# Editing a minibinder against a Prostigmata Rab protein

The target is the Ras-related protein Rab from Prostigmata.

Target sequence: MSSTFYNGPADQFKEYLFKILVIGEIASGKTSFVKRYVHKLFSTNYRSTIGVDFALKAVKWGDDKIVRIQLWDIAGQERFGNMTRVYYKEAVGAFIVCDVTRKQTLDAIPKWKSDLDSKVTLADGSRVPTVLLLNKCDMEKGEWALDTIFLDSFCRDHGIEAWFYTSAKENINIDEAAQFLISLIMQKQNSLDRDDNFNESIKITRQQDDSTPVKTCC

Starting binder: MRRRRRDGDYLYLRFPSEPGEEPSLEEAVNELLSPRHRRRVERALELFRSGDYERFAEELNRLAREVR

A model of the two together, with the target as the first chain:
């Protein structure tokens, strides 16, 4: 990841600009997740998001691609209003964040997912790929968060592609969750590039068994 | 002028919703935010505070395309 970008014949990387949302209830750790991912450091000085946090990051993808990621971290109080419609526009992926210590943050996920699905779709009309983050996994998990069969069913029932235990404090699965979501977005970009008239719905199945990181943490 | 930044470079901005709060800027390790881009951030903040969220989002999308 230390490559230098150049403008010239030797710089024939294909570039992508992916808008990714970070949604979920207040105090679920959305801001801490974003900050760890872009900064690679944890800080206890993070303030709660009271409006919008916006982050840009460039990531080398394989040998020949650059993915430019814009992350939109939307305050939990801004849920379901006019602002979410504006902010969701042209998003190609989303993280939905809950707190493993507070069941109510999971219980809110279906409303966030439904709101997202009602306001934005990919170019082919399919739903934006989403990944569930079970955040603060360095803390004691509620019984529901230990039940991986329940979590799998929850994701399947709500059209969520996968779930990860994450911890911004301990830097657990931050890069892995982002890499997984980017790979899903990239797969859909490749499919759209090959068939501009593709109209079939992409079957949503569990993809966490392929090359995803181990879901266990701490 | 180099149009692209190093892999891993980032920009982090906070747009507070409460009157009187200052935006919080965290610059990347290397110069992602120029004075020109700072003026765009200030315009985005003005639009956000006035409730023009559509133009606010357009300014951030423009910033994303320009900060390479």

Every structure and binding outcome here comes from computation, not from experiment.

## Design 1: Y12S and S17Y

Change: Y12S with S17Y. Predicted effect on the binder's hold on the target: far looser.

In the starting binder, Y12 on the first strand lies against target V34, K35 and A55 and hydrogen bonds to D53. Binder S17, in the following loop, bonds to the backbone of target I50. Serine probably cannot fill the space the Y12 ring leaves, but the variant has no reliable docking geometry, so either edit could be responsible. The starting binder remains the current lead.

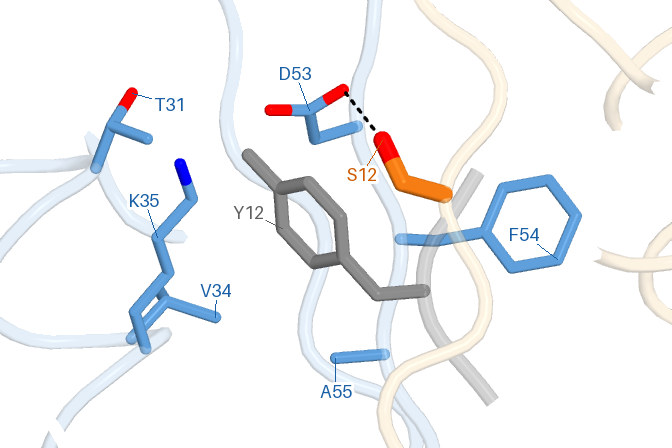
Y12S, with the old side chain gray, the new one orange, and target residues including V34, K35, D53 and A55 blue. Dashes in these pictures mark polar contacts in a single prediction; a bond that most other predictions lack is treated as absent in the text.

## Design 2: L11Y and F48Y

The L11Y and F48Y edits are predicted to hurt binding badly.

Binder L11, on the first strand, meets target L56 through both backbone pairing and packing. Binder F48, in the first helix, only grazes target G51, V52 and Y87. Tyrosine adds bulk at 11 and a hydroxyl at both sites, which these largely nonpolar surroundings may not accept. The model cannot place the variant convincingly enough to check that, and both edits are dropped.

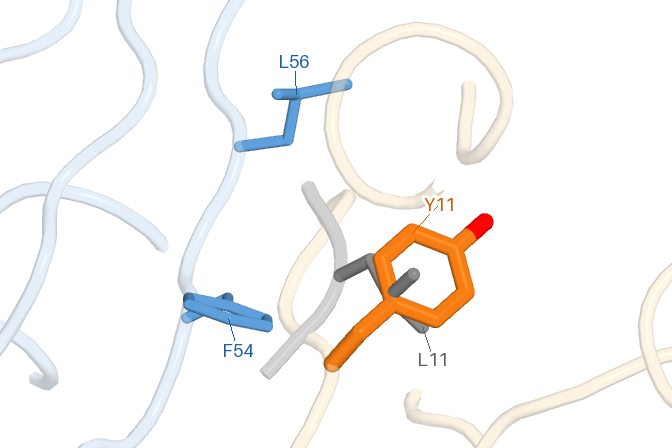
L11Y beside target F54 and L56.

## Design 3: Y12K and S17F

The modelled interaction between the target and the Y12K, S17F variant suffers greatly.

Lysine could in principle pair with target D53, but it lacks the flat ring that binder Y12 rests against target V34 and K35. Phenylalanine at 17 removes a small polar side chain beside target I50. No trustworthy complex emerges, and since losing Y12 again coincides with an aromatic at 17, the two effects cannot be separated. The current lead stands.

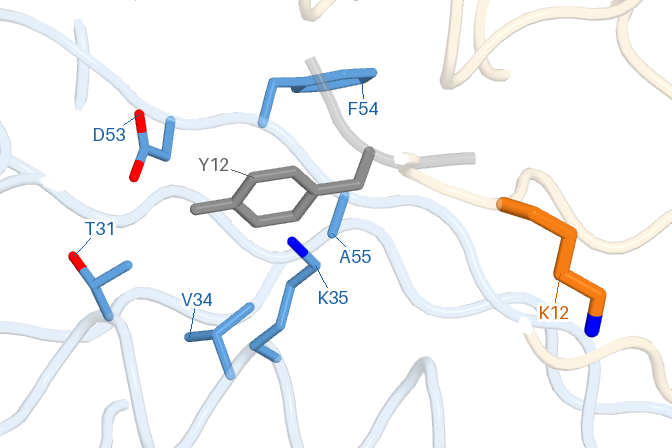
Y12K laid onto the earlier design's pose, near target V34, K35, D53 and A55.

## Design 4: L11I and A57I

There is reason to expect that L11I with A57I makes binding weaker.

Binder I11 keeps the backbone bond to target L56 but stops packing against it, perhaps because isoleucine branches closer to the backbone. In the binder's second helix, position 57 trades target W72 for V86. The binder also moves: its F56 switches from target Y87 to W72, and its Y10 loses a hydrogen bond to target H39. New contacts from binder F15 to target F54 and binder E54 to target K89 apparently do not compensate. Neither edit is kept.

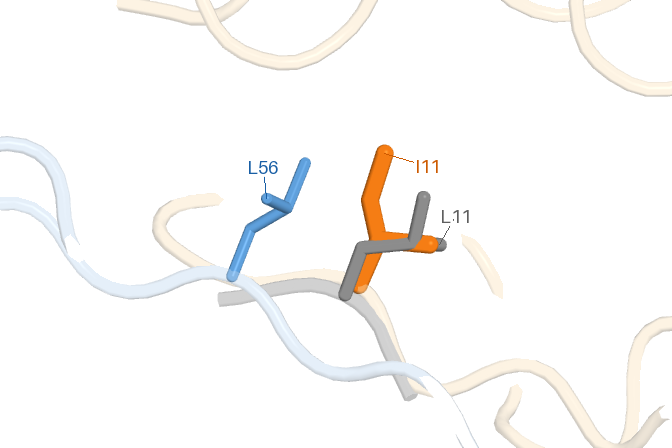
L11I next to target L56.

## Design 5: R5F and R6D

With R5F and R6D, the binder's predicted hold on the target becomes far tighter.

Both positions lie in the binder's N-terminal loop. R5 has no lasting partner, whereas F5 settles against target L56, K57, A58 and R68. A ring suits this patch, since even lysine and arginine offer long nonpolar stems. Binder position 6 only brushes target A58 before and after, and binder Y10 loses its hydrogen bond to target H39.

The new packing is the likeliest explanation, although D6 could also help by reducing the loop's positive charge. This design becomes the current lead, with both edits carried forward.

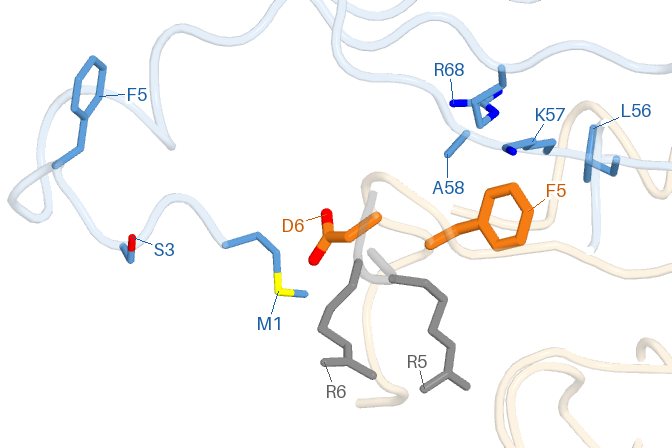
R5F and R6D with target L56, K57, A58 and R68, plus the target's own M1, S3 and F5.

## Design 6: L11V and F15H

The L11V and F15H pair sharply hurts predicted binding.

In the current lead, binder L11 nestles against target F54 and L56, and the backbones of binder L11 and F15 pair with target L56 and V52, respectively. Valine has less reach and histidine is more polar, so the strand may lose nonpolar support. The variant's placement is too uncertain to confirm this, and the current lead is unchanged.

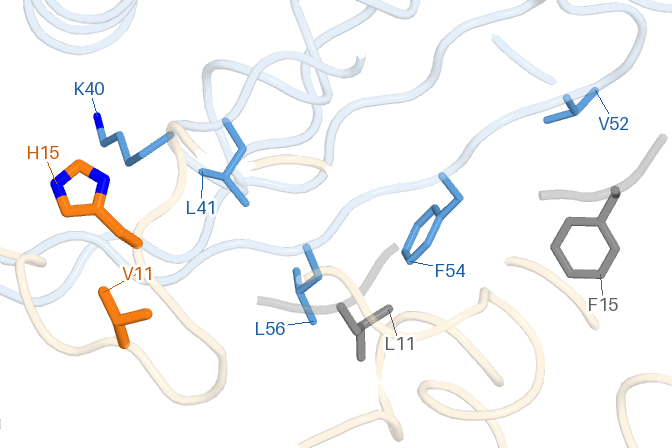
F15H and L11V laid onto the earlier design's pose, with target K40, L41, V52, F54 and L56.

## Design 7: F5R and D7E

The computed interaction with the target suffers heavily in the F5R, D7E variant.

Restoring arginine at binder position 5 gives up the ring's packing. Binder D7, in the same loop, hydrogen bonds to the backbone of target K60, but the longer E7 merely skims target V38. The binder shifts, and its G8 loses backbone pairing with target A58. This suggests that the loop helps secure the start of the strand. Both edits are discarded.

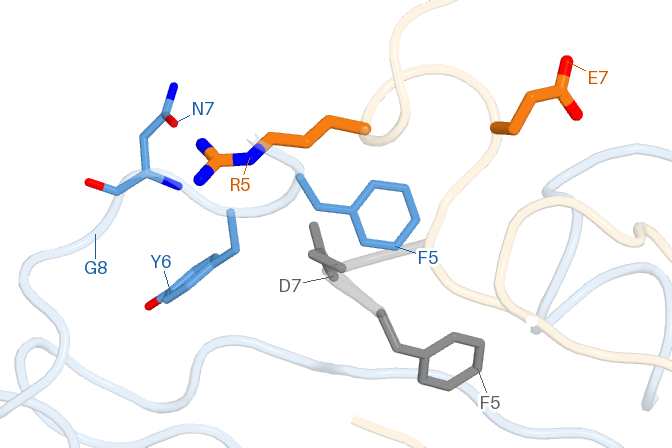
F5R and D7E, with the old binder laid onto the new pose, near target F5, Y6, N7 and G8.

## Design 8: F5K and G8F

Expect F5K with G8F to make binding much weaker.

Binder K5 finds no stable contact. F8, at the start of the first strand, reaches target A58, I66 and R68, but lacks the backbone bond that glycine makes to A58. Binder D7 also lets go of target K60, and the salt bridge from binder E26 to target K35 disappears. A ring at 8 does not seem to substitute for one at 5, and the current lead stays.

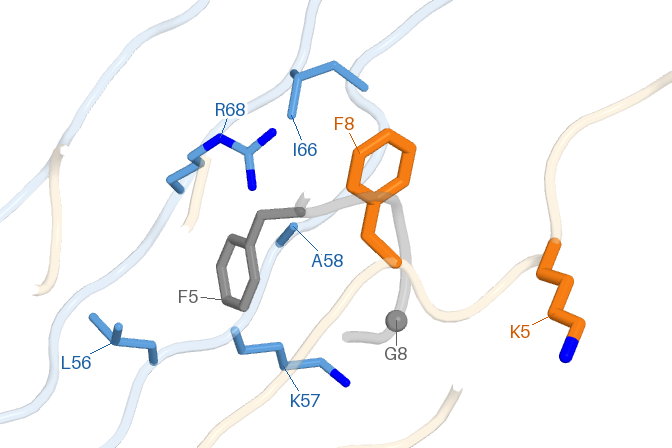
G8F and F5K by target L56, K57, A58, I66 and R68.

## Design 9: F5V and A64T

Change: F5V with A64T. Modelled effect on the binder's grip: much looser.

In the binder's second helix, T64 keeps alanine's contacts with target L17 and Q70 and adds a hydrogen bond to Q70. Binder V5, however, fails to engage, the pose moves, and binder D7 and G8 lose their bonds to target K60 and A58. Position 5 probably needs size or a flat face as well as hydrophobicity. Neither edit goes forward.

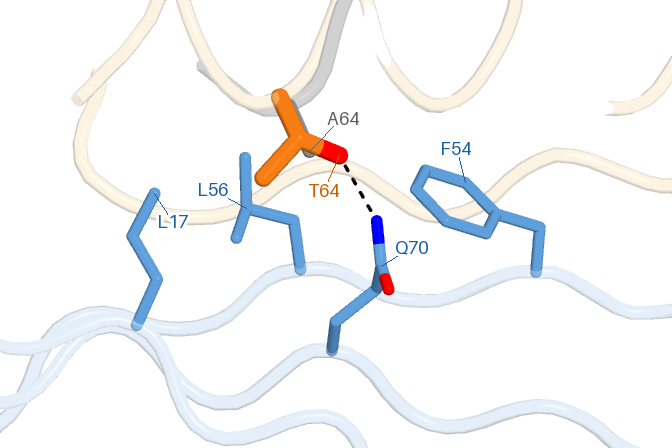
A64T among target L17, F54, L56 and Q70.

## Design 10: R14S and Y53F

The R14S and Y53F edits are roughly neutral for predicted binding.

Binder R14, on the first strand, forms a salt bridge with target D53 but sits near the positive target R47. Serine hydrogen bonds to D53 instead, so lost attraction and relieved repulsion may cancel. In the second helix, binder F53 rests on target M83 as tyrosine does, suggesting that the hydroxyl is dispensable. The current lead keeps R14 and Y53.

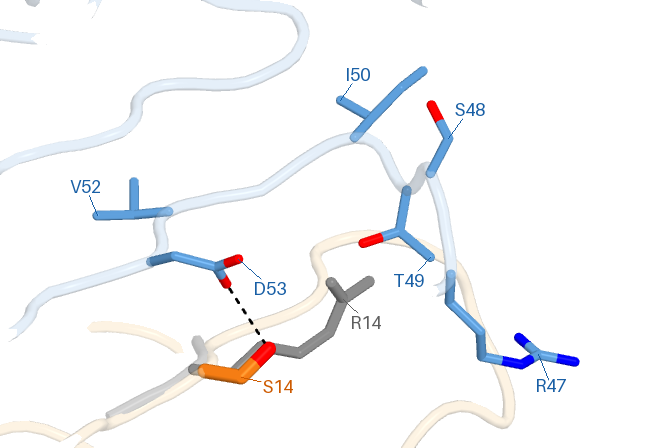
R14S with nearby target residues, including R47, I50, V52 and D53.

## Design 11: F5R and N61D

The interaction between the target and the F5R, N61D variant is predicted to suffer severely.

Binder R5 again has no settled partner, and the bonds from binder D7 and G8 to target K60 and A58 vanish. In the second helix, binder N61 lightly touches target K19, Q70 and W72, while D61 puts a negative charge near target E90. Loop release and charge repulsion could both contribute. The edits are set aside.

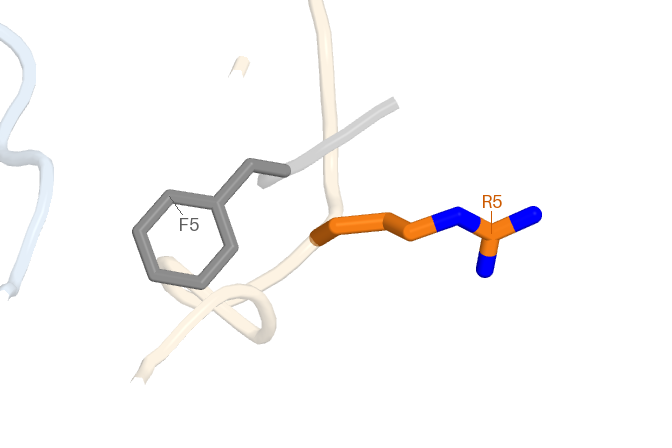
F5R, with the old binder laid onto the new pose and no target residue close enough to draw.

## Design 12: D7R and V67F

There is reason to expect far weaker binding from D7R with V67F.

Near the binder's C-terminus, position 67 contacts target L56 as either valine or phenylalanine. Binder R7 loses aspartate's hold on target K60, plausibly because arginine is longer and shares lysine's charge. Binder F5, though still present, comes away from target L56 and K57, and binder G8 unpairs from target A58. The loop contacts may depend on one another, or the bulkier F67 may crowd them. The current lead is retained.

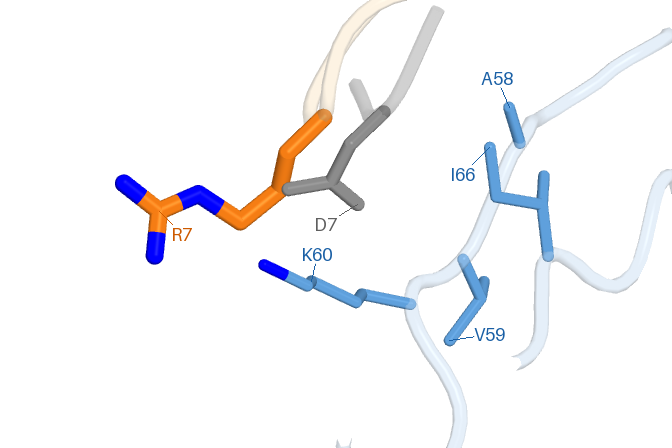
D7R near target A58, V59, K60 and I66.

## Design 13: Y53N and L60F

With Y53N and L60F, the computed hold on the target is far looser.

Both sit in the binder's second helix, where Y53 covers target M83 and L60 fits against target F54 and W72. Asparagine removes nonpolar surface, and phenylalanine may be too bulky beside those target rings. With no dependable bound structure, both explanations remain guesses. Neither edit is adopted.

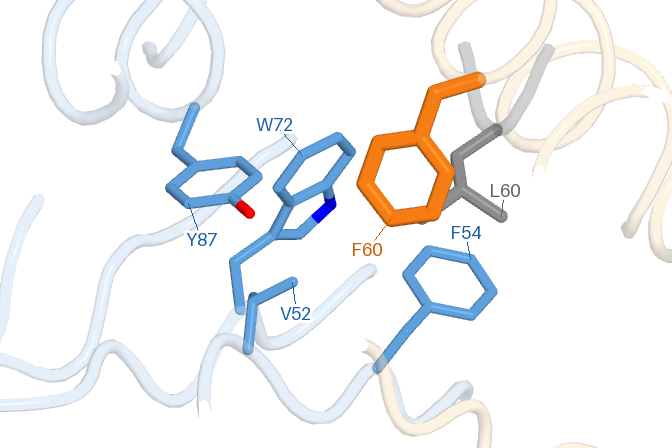
L60F among target V52, F54, W72 and Y87.

## Design 14: Y10W and A57V

The Y10W and A57V edits are predicted to help binding.

On the binder's first strand, W10 keeps tyrosine's partners, target V38, H39 and K57, and offers them a broader ring. Binder V57 retains target W72 and Y87 and adds V86, while binder R65 loses contact with target L17.

Fuller packing at either site could explain the gain. Isoleucine at 57 also reaches target V86 in design 4, so that contact alone is no guarantee; the extra bulk or the accompanying L11I may be the difference. Both edits join the current lead.

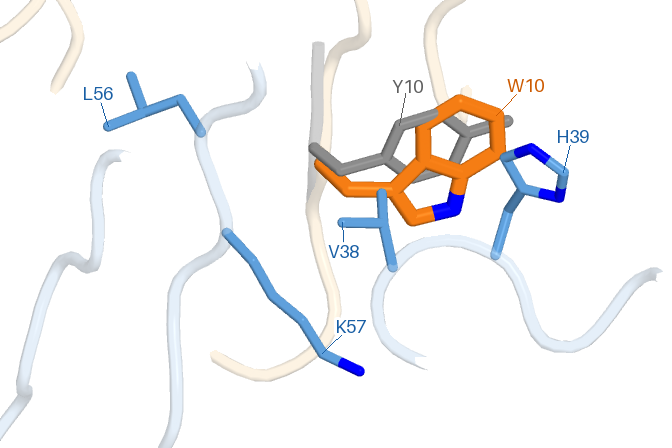
Y10W beside target V38, H39, L56 and K57.

## Design 15: V29S and R62E

The modelled interaction with the target benefits in the V29S, R62E variant.

Binder position 29 lies in a loop and 62 in the second helix. Neither engages the target consistently before or after, so the contacts do not explain the improvement. This design becomes the current lead.

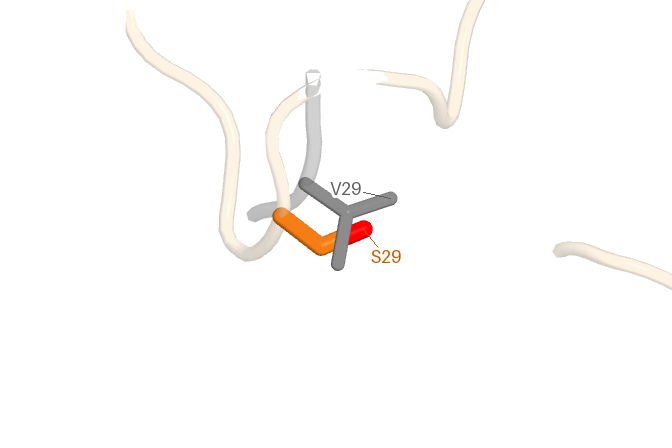
V29S, with no target residue near enough to show.

## Design 16: M1A and E26L

M1A with E26L can be expected to weaken binding.

The binder's first residue makes no persistent contact in either form. Binder E26, on the second strand, forms a salt bridge with target K35 that leucine cannot make, the most direct candidate for the decline. Binder L11 also loses its packing against target F54, and binder F5 swaps a backbone hydrogen bond to target R68 for packing. These edits are left out.

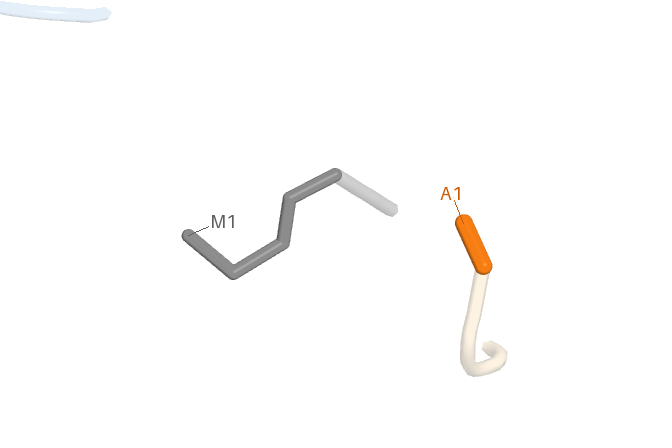
M1A, with the old binder laid onto the new pose and no target residue within drawing range.

## The best design and what this target wants

Design 15 is the best overall, carrying R5F, R6D, Y10W, V29S, A57V and R62E. Its interface is modelled with confidence, and its predicted binding is far better than the starting binder's.

Final sequence: MRRRFDDGDWLYLRFPSEPGEEPSLEEASNELLSPRHRRRVERALELFRSGDYERFVEELNELAREVR

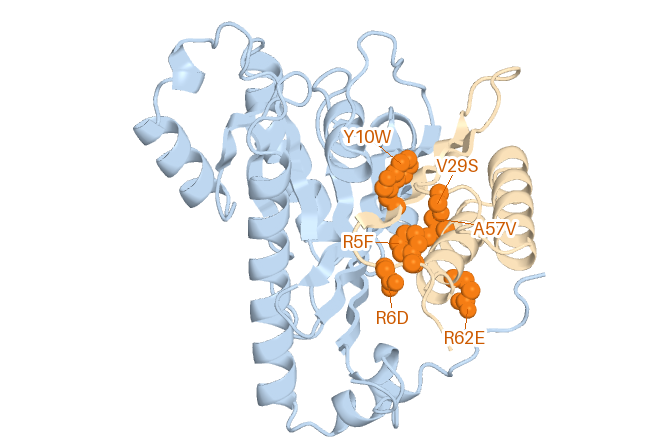
The final complex, with the target pale blue, the binder pale orange, and side chains that differ from the start as orange spheres.

The predictions favor a binder strand that pairs along target V52 to A58 through the backbones of G8, D9, L11, L13 and F15. Its preferred side chains are a large aromatic at 10 against target V38, H39 and K57, leucine at 11 against target F54 and L56, and tyrosine at 12 for both packing and a hydrogen bond to target D53.

Ahead of that strand, they favor phenylalanine at binder position 5, over target L56 to A58, and aspartate at 7, by target K60. The binder's second helix should present nonpolar side chains: an aromatic at 53 for target M83, F56 for target V52 and Y87, valine at 57 for target W72, V86 and Y87, and leucine at 60 for target F54 and W72. Salt bridges from binder E26 to target K35 and binder R68 to target E15 complete the interface, while R14S with Y53F is tolerated.

The predictions argue against arginine, lysine or valine at binder position 5, replacing D7, G8, L11, Y12 or E26, aromatics at 17 or 60, asparagine at 53, and an acid at 61. Because the edits all come in pairs, each single-position preference is an inference, best supported where the pattern recurs, as at binder positions 5 and 11.